The target is a bacterial HEPN domain-containing protein.

Target sequence: MTNNAIIIGSLSMDLKRVALGYHRGSENMARRFAQEAIKRKEEIKISEVKPYLKKFIKSLPKMLSQEDKQKLAEDALTYSVIFQNYTTTQFPQD

Starting nanobody (VHH), numbered sequentially along the chain: QVQLQESGGGLVQPGGSLRLSCAASGFSSSISTMSWVRQAPGEGREWVSSISYSRGSTYYADSVKGRFTIARDNVKNTLYLLMDSLKSDDTAVYYCARFSLPSWRDSWGQGTQVTVSS

Backbone model:
Amino acid sequence: MTNNAIIIGSLSMDLKRVALGYHRGSENMARRFAQEAIKRKEEIKISEVKPYLKKFIKSLPKMLSQEDKQKLAEDALTYSVIFQNYTTTQFPQD
Amino acid sequence: QVQLQESGGGLVQPGGSLRLSCAASGFSSSISTMSWVRQAPGEGREWVSSISYSRGSTYYADSVKGRFTIARDNVKNTLYLLMDSLKSDDTAVYYCARFSLPSWRDSWGQGTQVTVSS
Repeated sequence: MTNNAIIIGSLSMDLKRVALGYHRGSENMARRFAQEAIKRKEEIKISEVKPYLKKFIKSLPKMLSQEDKQKLAEDALTYSVIFQNYTTTQFPQD
Repeated sequence: QVQLQESGGGLVQPGGSLRLSCAASGFSSSISTMSWVRQAPGEGREWVSSISYSRGSTYYADSVKGRFTIARDNVKNTLYLLMDSLKSDDTAVYYCARFSLPSWRDSWGQGTQVTVSS
């Protein structure tokens, strides 16, 4: 498992928890996982990812700072799925 | 349980257009996103486009941006992928998928074949 695969996979999980937290009204927990997601984003070797994922990585802080928390929860779920599909497609687990 | 069935694939010439449909049944009120994912022969799966269920935010892979449009009909509970300016590189089986919370399980359709050939 490559370093980016671990980081992007963990980022996907952080974002699922952000989505769940805001969806259920557990905002303190959601904010903690949003902070973790930002930290993991900074660890990605951006030169080694496909272009389409770069835009989602770069827009992550803006997406996580949205005022509409229901929209934020949906966007976080969608980002999580995009990152998950990336890891299963680009870093196959044998 | 959500069930998904794709249709609308076929053979088309380069530059042509197709509309894929994905009928969803077994409604859920959970937070979800729906996606199109494609797989060419001998290749891994490639994410194509996503739309969030409630807010309708749309997302596209760079390879299809400006040519493909994802849309949803809430009355018919159907997801669409409108494909224009098709290229041979778009040849693949196209899958509809739904991802929801709190379940970590995803739901996938059977796929529909799109072939772009002159």

All structures and changes in binding described here are computed predictions, not measurements.

The first mutant, T33R+R55G+Y59D, is predicted to diminish binding greatly. In the starting nanobody, T33 hydrogen-bonds to target T78, R55 forms a salt bridge with target D68, and Y59 lies against target F56, T78, Y79 and I82. The mutant cannot be placed on the target with confidence, so its contacts are unknown, but putting charges at 33 and 59, against largely nonpolar surface, is probably costly. The starting nanobody remains the parent sequence, on which further edits are made.

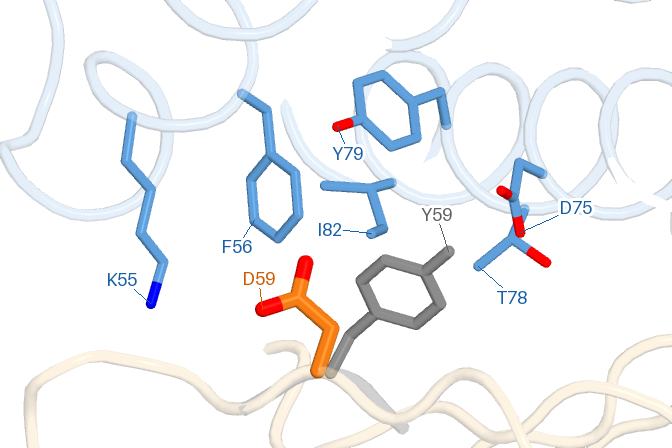
Y59D, with the mutant laid onto the parent's pose, shows the old side chain in gray, the new one in orange, and target residues including F56, Y79 and I82 in blue. These views use one predicted model apiece and draw its polar contacts as dashes; the text goes by what most predictions agree on, which may be fewer bonds.

S54R+G56R+D106W is predicted to boost binding greatly. In CDR3, D106 has no stable partner, whereas W106 rests on target V81, Q84 and P92 and hydrogen-bonds to Q84 and, through the backbone, D94. In CDR2, R54 keeps the serine's backbone hydrogen bond to target E74, and R56 makes no lasting contact. The gain could come from surface buried by the indole or from positive charge near an acidic stretch of the target. All three edits enter the parent sequence.

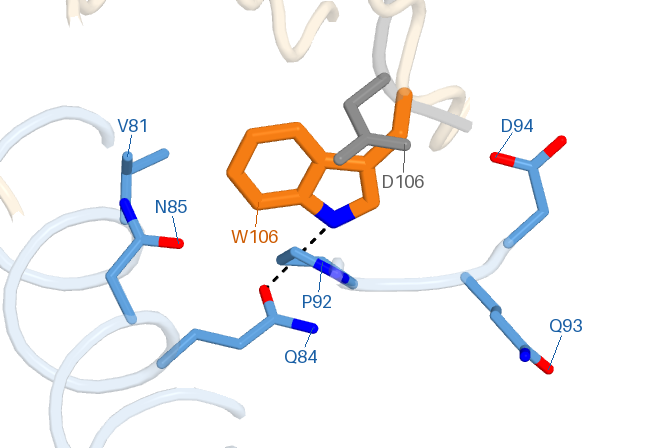
D106W is shown with target V81, Q84, P92 and D94.

I31Y+S50F is computed to be strongly unfavorable and is discarded. Y31 keeps the isoleucine's contacts with target H23 and A73 but trades L77 for E74. F50 presses on target V81 and I82, which the serine only grazes. Meanwhile, binder T33 loses its hydrogen bond to the backbone of target T78, and binder W47 leaves target Y52, suggesting that the added bulk displaces neighboring contacts.

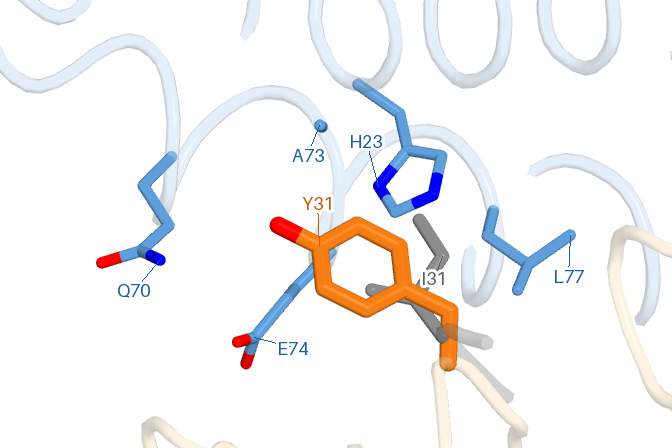
I31Y is shown beside target H23, A73, E74 and L77.

With Y53R+W106M, predicted binding is essentially unchanged, and the parent sequence stays. Binder position 53 only brushes target E74 with either side chain. M106 gives up the tryptophan's close packing and its hydrogen bond to target Q84, while binder S52 and Y59 gain hydrogen bonds to target E74 and D75, respectively. Either these compensate, or W106 contributes less than its contacts suggest.

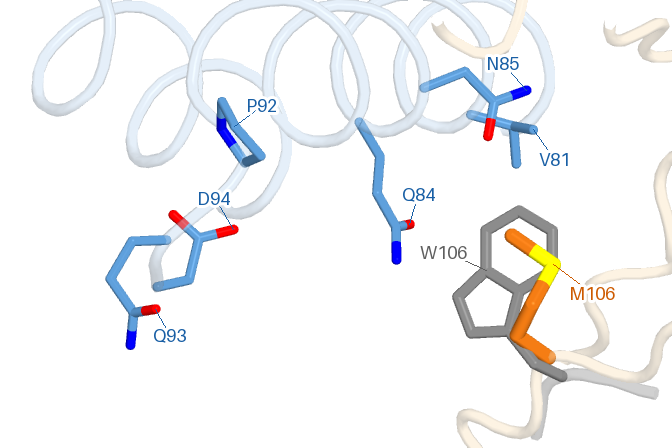
W106M appears with target V81, Q84, N85 and P92.

The mutant S57D+L101I is predicted to diminish binding and is not kept. Binder S57 sits lightly against target K71 and D75, and an aspartate there puts a negative charge close to D75. I101 retains the leucine's contacts with target A19, L20 and L77 and adds H23. Charge repulsion is the more visible explanation, although the earlier branching of isoleucine may also matter.

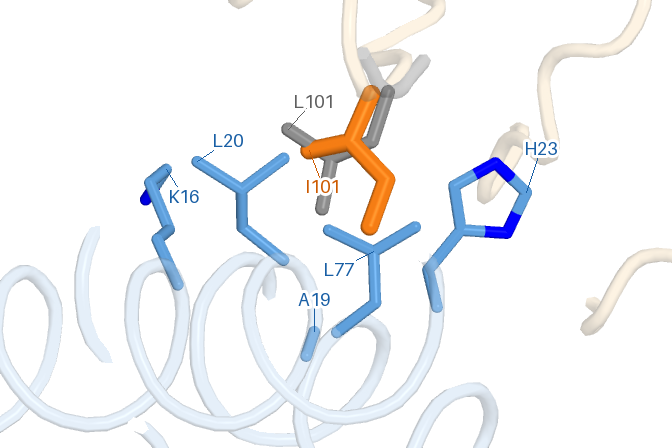
L101I is drawn among target A19, L20, H23 and L77.

Y53K+R55I is computed to be about neutral. K53, like the tyrosine, scarcely reaches target E74. I55 loses the arginine's salt bridge to target D68, but still lies against K71, keeps the backbone hydrogen bond to E74 and adds packing there. That salt bridge therefore seems dispensable, or readily offset. Neither edit is carried forward.

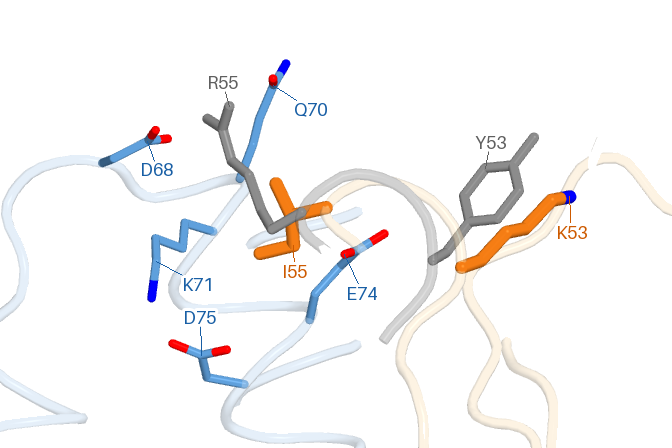
R55I and Y53K are shown near target D68, K71 and E74.

S32I+T33F+Y53N is predicted to diminish binding sharply and is dropped. No reliable bound structure emerges. In the parent sequence, S32 and Y53 are marginal to the interface, whereas T33 fits against target T78 and V81 and hydrogen-bonds to T78, including its backbone. A phenyl ring cannot make those bonds and may not fit, which makes T33F the likeliest cause.

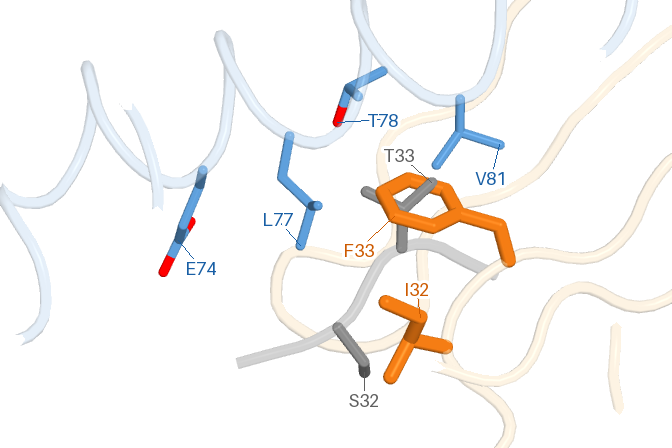
T33F and S32I are shown with target L77, T78 and V81.

For S35Q+S57G+W104L, the computed effect is strongly unfavorable, so the parent sequence stands. Binder W104 spreads across target M13, K16, R17 and L20, while the smaller leucine just reaches L20. Q35 gains a hydrogen bond to target N85, and G57 loses the serine's faint contacts. The lost coverage is a plausible cost, since a broad ring can bury both nonpolar side chains and the aliphatic stems of lysine and arginine.

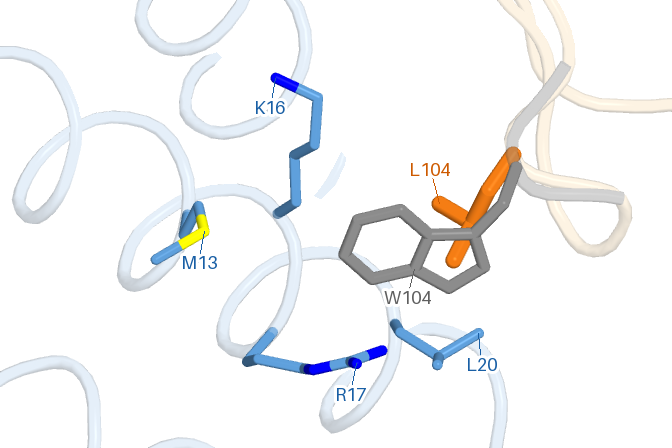
W104L appears beside target M13, K16, R17 and L20.

R105H+W106D leaves predicted binding about where it is and is not adopted. H105 loses only a glancing contact with target D94. D106, the starting residue restored, hydrogen-bonds to target Q84 but lacks the tryptophan's packing. Tolerance of this reversal suggests that the earlier gain owes more to the CDR2 arginines than to W106, though neither arginine has been tested alone.

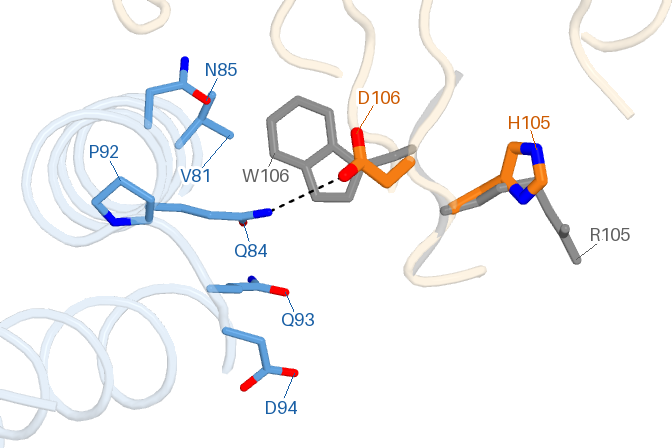
W106D and R105H are drawn with target V81, Q84, P92 and D94.

S32D+P102E is computed to be favorable. Binder P102 only skims target L20, H23 and R24, whereas E102 lies against H23 and hydrogen-bonds to it, a natural pairing of carboxylate and imidazole. D32, like the serine, hardly meets target L77. CDR2 also rearranges: R54 and R56 gain salt bridges to target E74 and D68, respectively, as R55 releases D68 and K71. Both regions may contribute, and the two edits join the parent sequence.

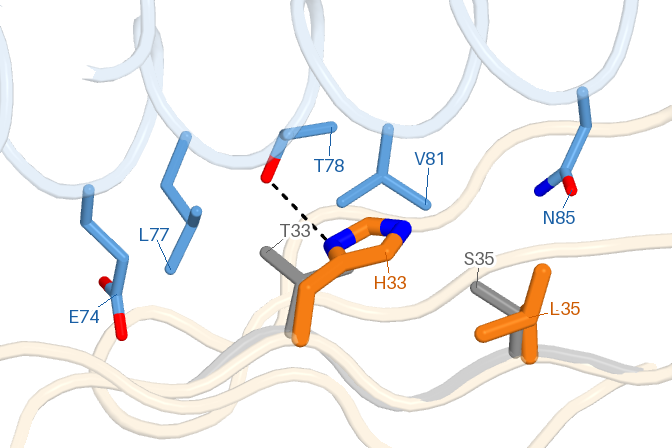
T33H and S35L are shown with target L77, T78 and V81.



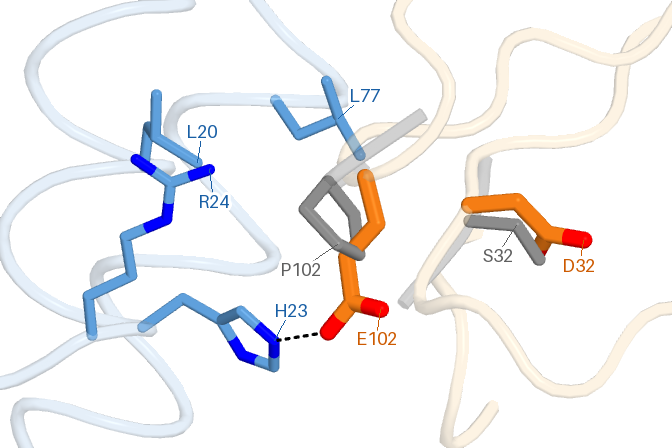
P102E and S32D are shown near target L20, H23, R24 and L77.

That mutant is preceded in the series by T33H+S35L+R55N, which is predicted to diminish binding relative to the same earlier parent and is not kept. H33 still hydrogen-bonds to target T78 but lacks the threonine's bond to its backbone. L35 meets target V81 more closely than serine, and N55 exchanges the salt bridge to target D68 for hydrogen bonds to E74 and D75. Binder W47 and Y59 lose some packing, perhaps because the larger residues shift the fit.

Against the parent sequence that carries D32 and E102, L101M+W106H is predicted to diminish binding and is set aside. M101 holds target A19, L20 and H23 but loses L77. H106 still touches target Q84, without the tryptophan's hydrogen bond or its contact with V81. Because other replacements at 106 are tolerated, a poorer fit at 101 is the likelier cause, along with contacts lost by binder R54 and R56.

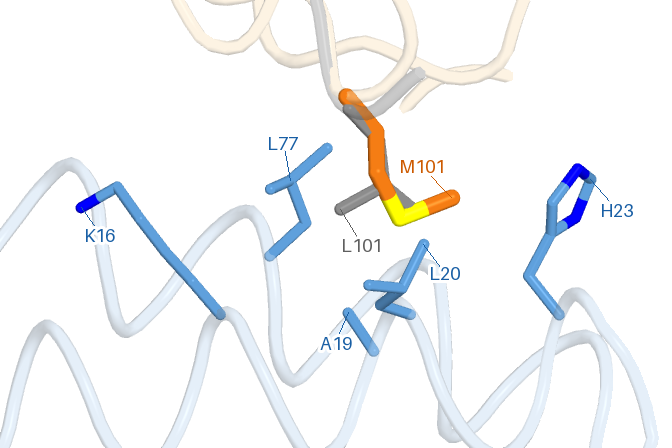
L101M is drawn among target A19, L20, H23 and L77.

F99E+W106F is computed to be unfavorable and is not retained. Binder F99 lies against target K16, L77 and V81, whereas E99 forms a salt bridge with K16 but leaves L77. F106 keeps the packing on target V81 and Q84 without the hydrogen bond, and binder E102 loses target H23. The new ion pair may not repay the cost of drawing a carboxylate out of water onto a partly nonpolar surface.

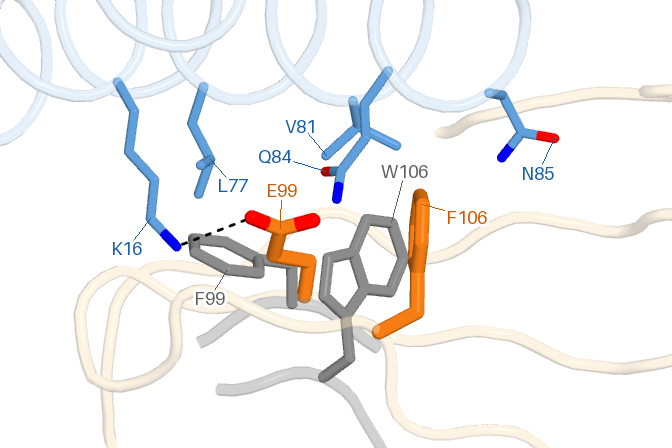
W106F and F99E appear with target K16, L77, V81 and Q84.

Y53R+L101F is predicted to diminish binding greatly, leaving the parent sequence in place. R53 loosens the tyrosine's contact with target E74, while F101 meets the same target residues as leucine: A19, L20, H23 and L77. These local contacts do not explain so large an effect. Since Y53R is tolerated in an earlier mutant, the bulkier ring at 101 may be shifting the nanobody, consistent with hydrogen bonds lost at binder T33 and R56.

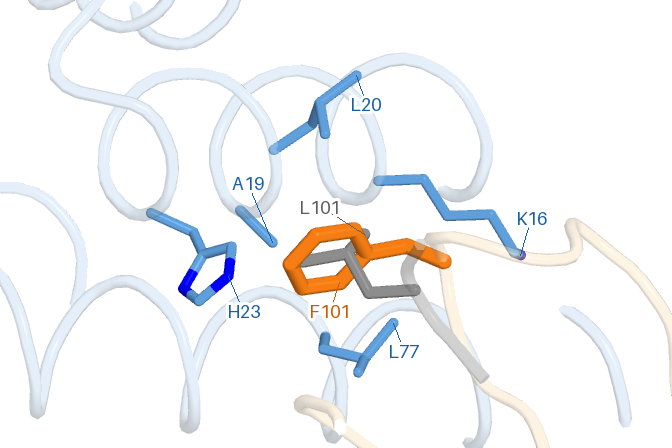
L101F is shown with target A19, L20, H23 and L77.

The mutant S35Y+R56S+L101F is computed to be highly unfavorable and is discarded. In the parent sequence, R56 forms salt bridges with target D68 and E74, hydrogen-bonds to Q70 and lies along K71. Serine keeps none of this. F101 here loses target L20 and H23, Y35 presses on target V81, and binder T33 loses its hydrogen bonds to target T78. Crowding and lost charge pairing probably both contribute.

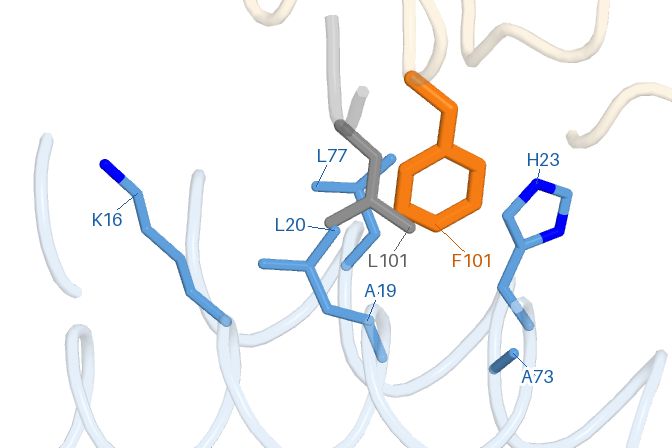
L101F is drawn beside target A19, L20, H23, A73 and L77.

Y53K+W106L makes no appreciable difference to predicted binding, and the parent sequence is kept. K53 replaces the tyrosine's packing on target E74 with a backbone hydrogen bond, and L106 only grazes target Q84 and N85. Binder R54 and R56 each lose a salt bridge, but R55 regains target D68, suggesting that neighboring arginines can partly cover for one another.

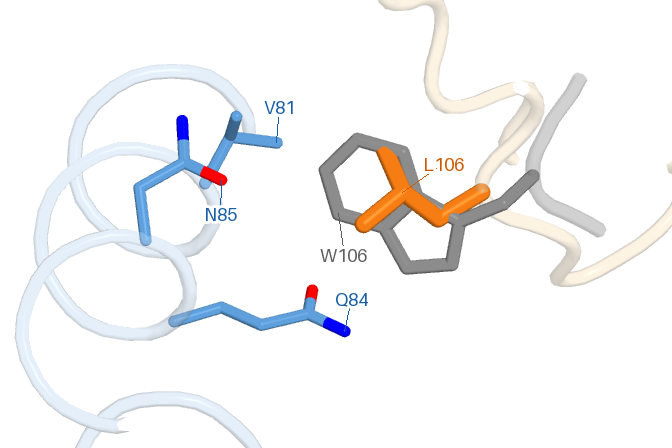
W106L appears near target V81, Q84 and N85.

D32N+T33V+R56K is predicted to diminish binding and is not carried forward. N32 remains at the edge of target L77. V33 has the shape of threonine and packs against target L77, T78 and V81, but has no hydroxyl to bond with T78. K56 keeps the positive charge yet holds none of the arginine's partners. The hydroxyl at 33, the guanidinium at 56, or both appear to matter beyond size and charge.

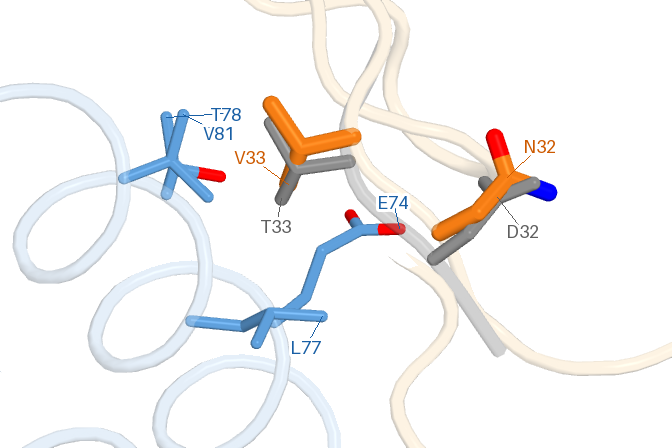
T33V and D32N are shown with target L77, T78 and V81.

For R56E+Y59A+F99I, the computed change is strongly unfavorable, and the edits are dropped. E56 pairs with target K71 but abandons D68, Q70 and E74. A59 still touches target F56 and I82 but no longer T78 or Y79, and I99 falls short of the phenylalanine's packing on target L77 and V81. Binder W47 also loses target F56 and I82. Charge reversal and the removal of aromatic surface could each account for part of the loss.

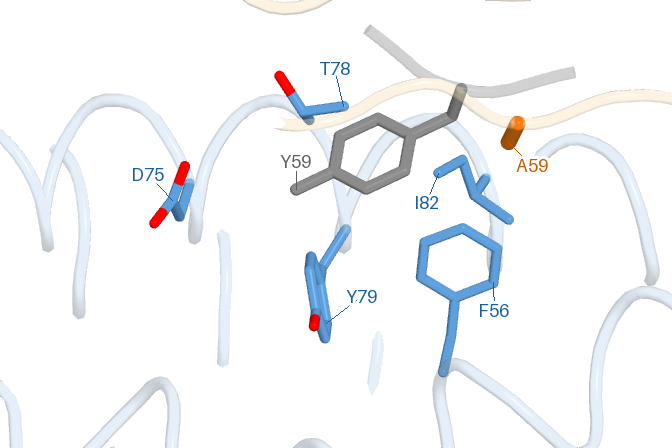
Y59A is drawn with target F56, T78, Y79 and I82.

The best design overall is S32D+S54R+G56R+P102E+D106W, which is predicted to boost binding greatly over the starting nanobody and has a confidently modelled interface.

Final sequence: QVQLQESGGGLVQPGGSLRLSCAASGFSSSIDTMSWVRQAPGEGREWVSSISYRRRSTYYADSVKGRFTIARDNVKNTLYLLMDSLKSDDTAVYYCARFSLESWRWSWGQGTQVTVSS

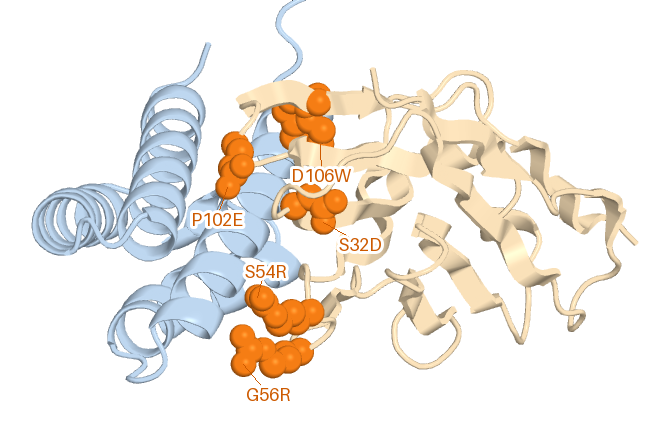
The whole final complex shows the target in pale blue, the binder in pale orange, and side chains that differ from the start as orange spheres.

The predictions favor a binder that covers the target's nonpolar helical surface closely and brings positive charge to its acidic patch, although every mutant combines edits, so individual roles are inferred. A small hydroxyl-bearing threonine suits binder position 33, against target T78. Aromatic W47 and Y59 cover target F56 and I82, F99 covers L77 and V81, and W104 spans M13, K16 and L20. Leucine appears to suit 101 better than isoleucine, methionine or phenylalanine. Arginines at 54 and 56 complement target D68 and E74, and glutamate at 102 offers a hydrogen bond to target H23. Binder positions 53, 55 and 106 seem more forgiving.

The predictions argue against added bulk at binder positions 31, 33, 35, 50 and 101, smaller side chains at 59, 99 and 104, and acidic residues at 56, 57, 59 or 99, where they face like charges or nonpolar surface.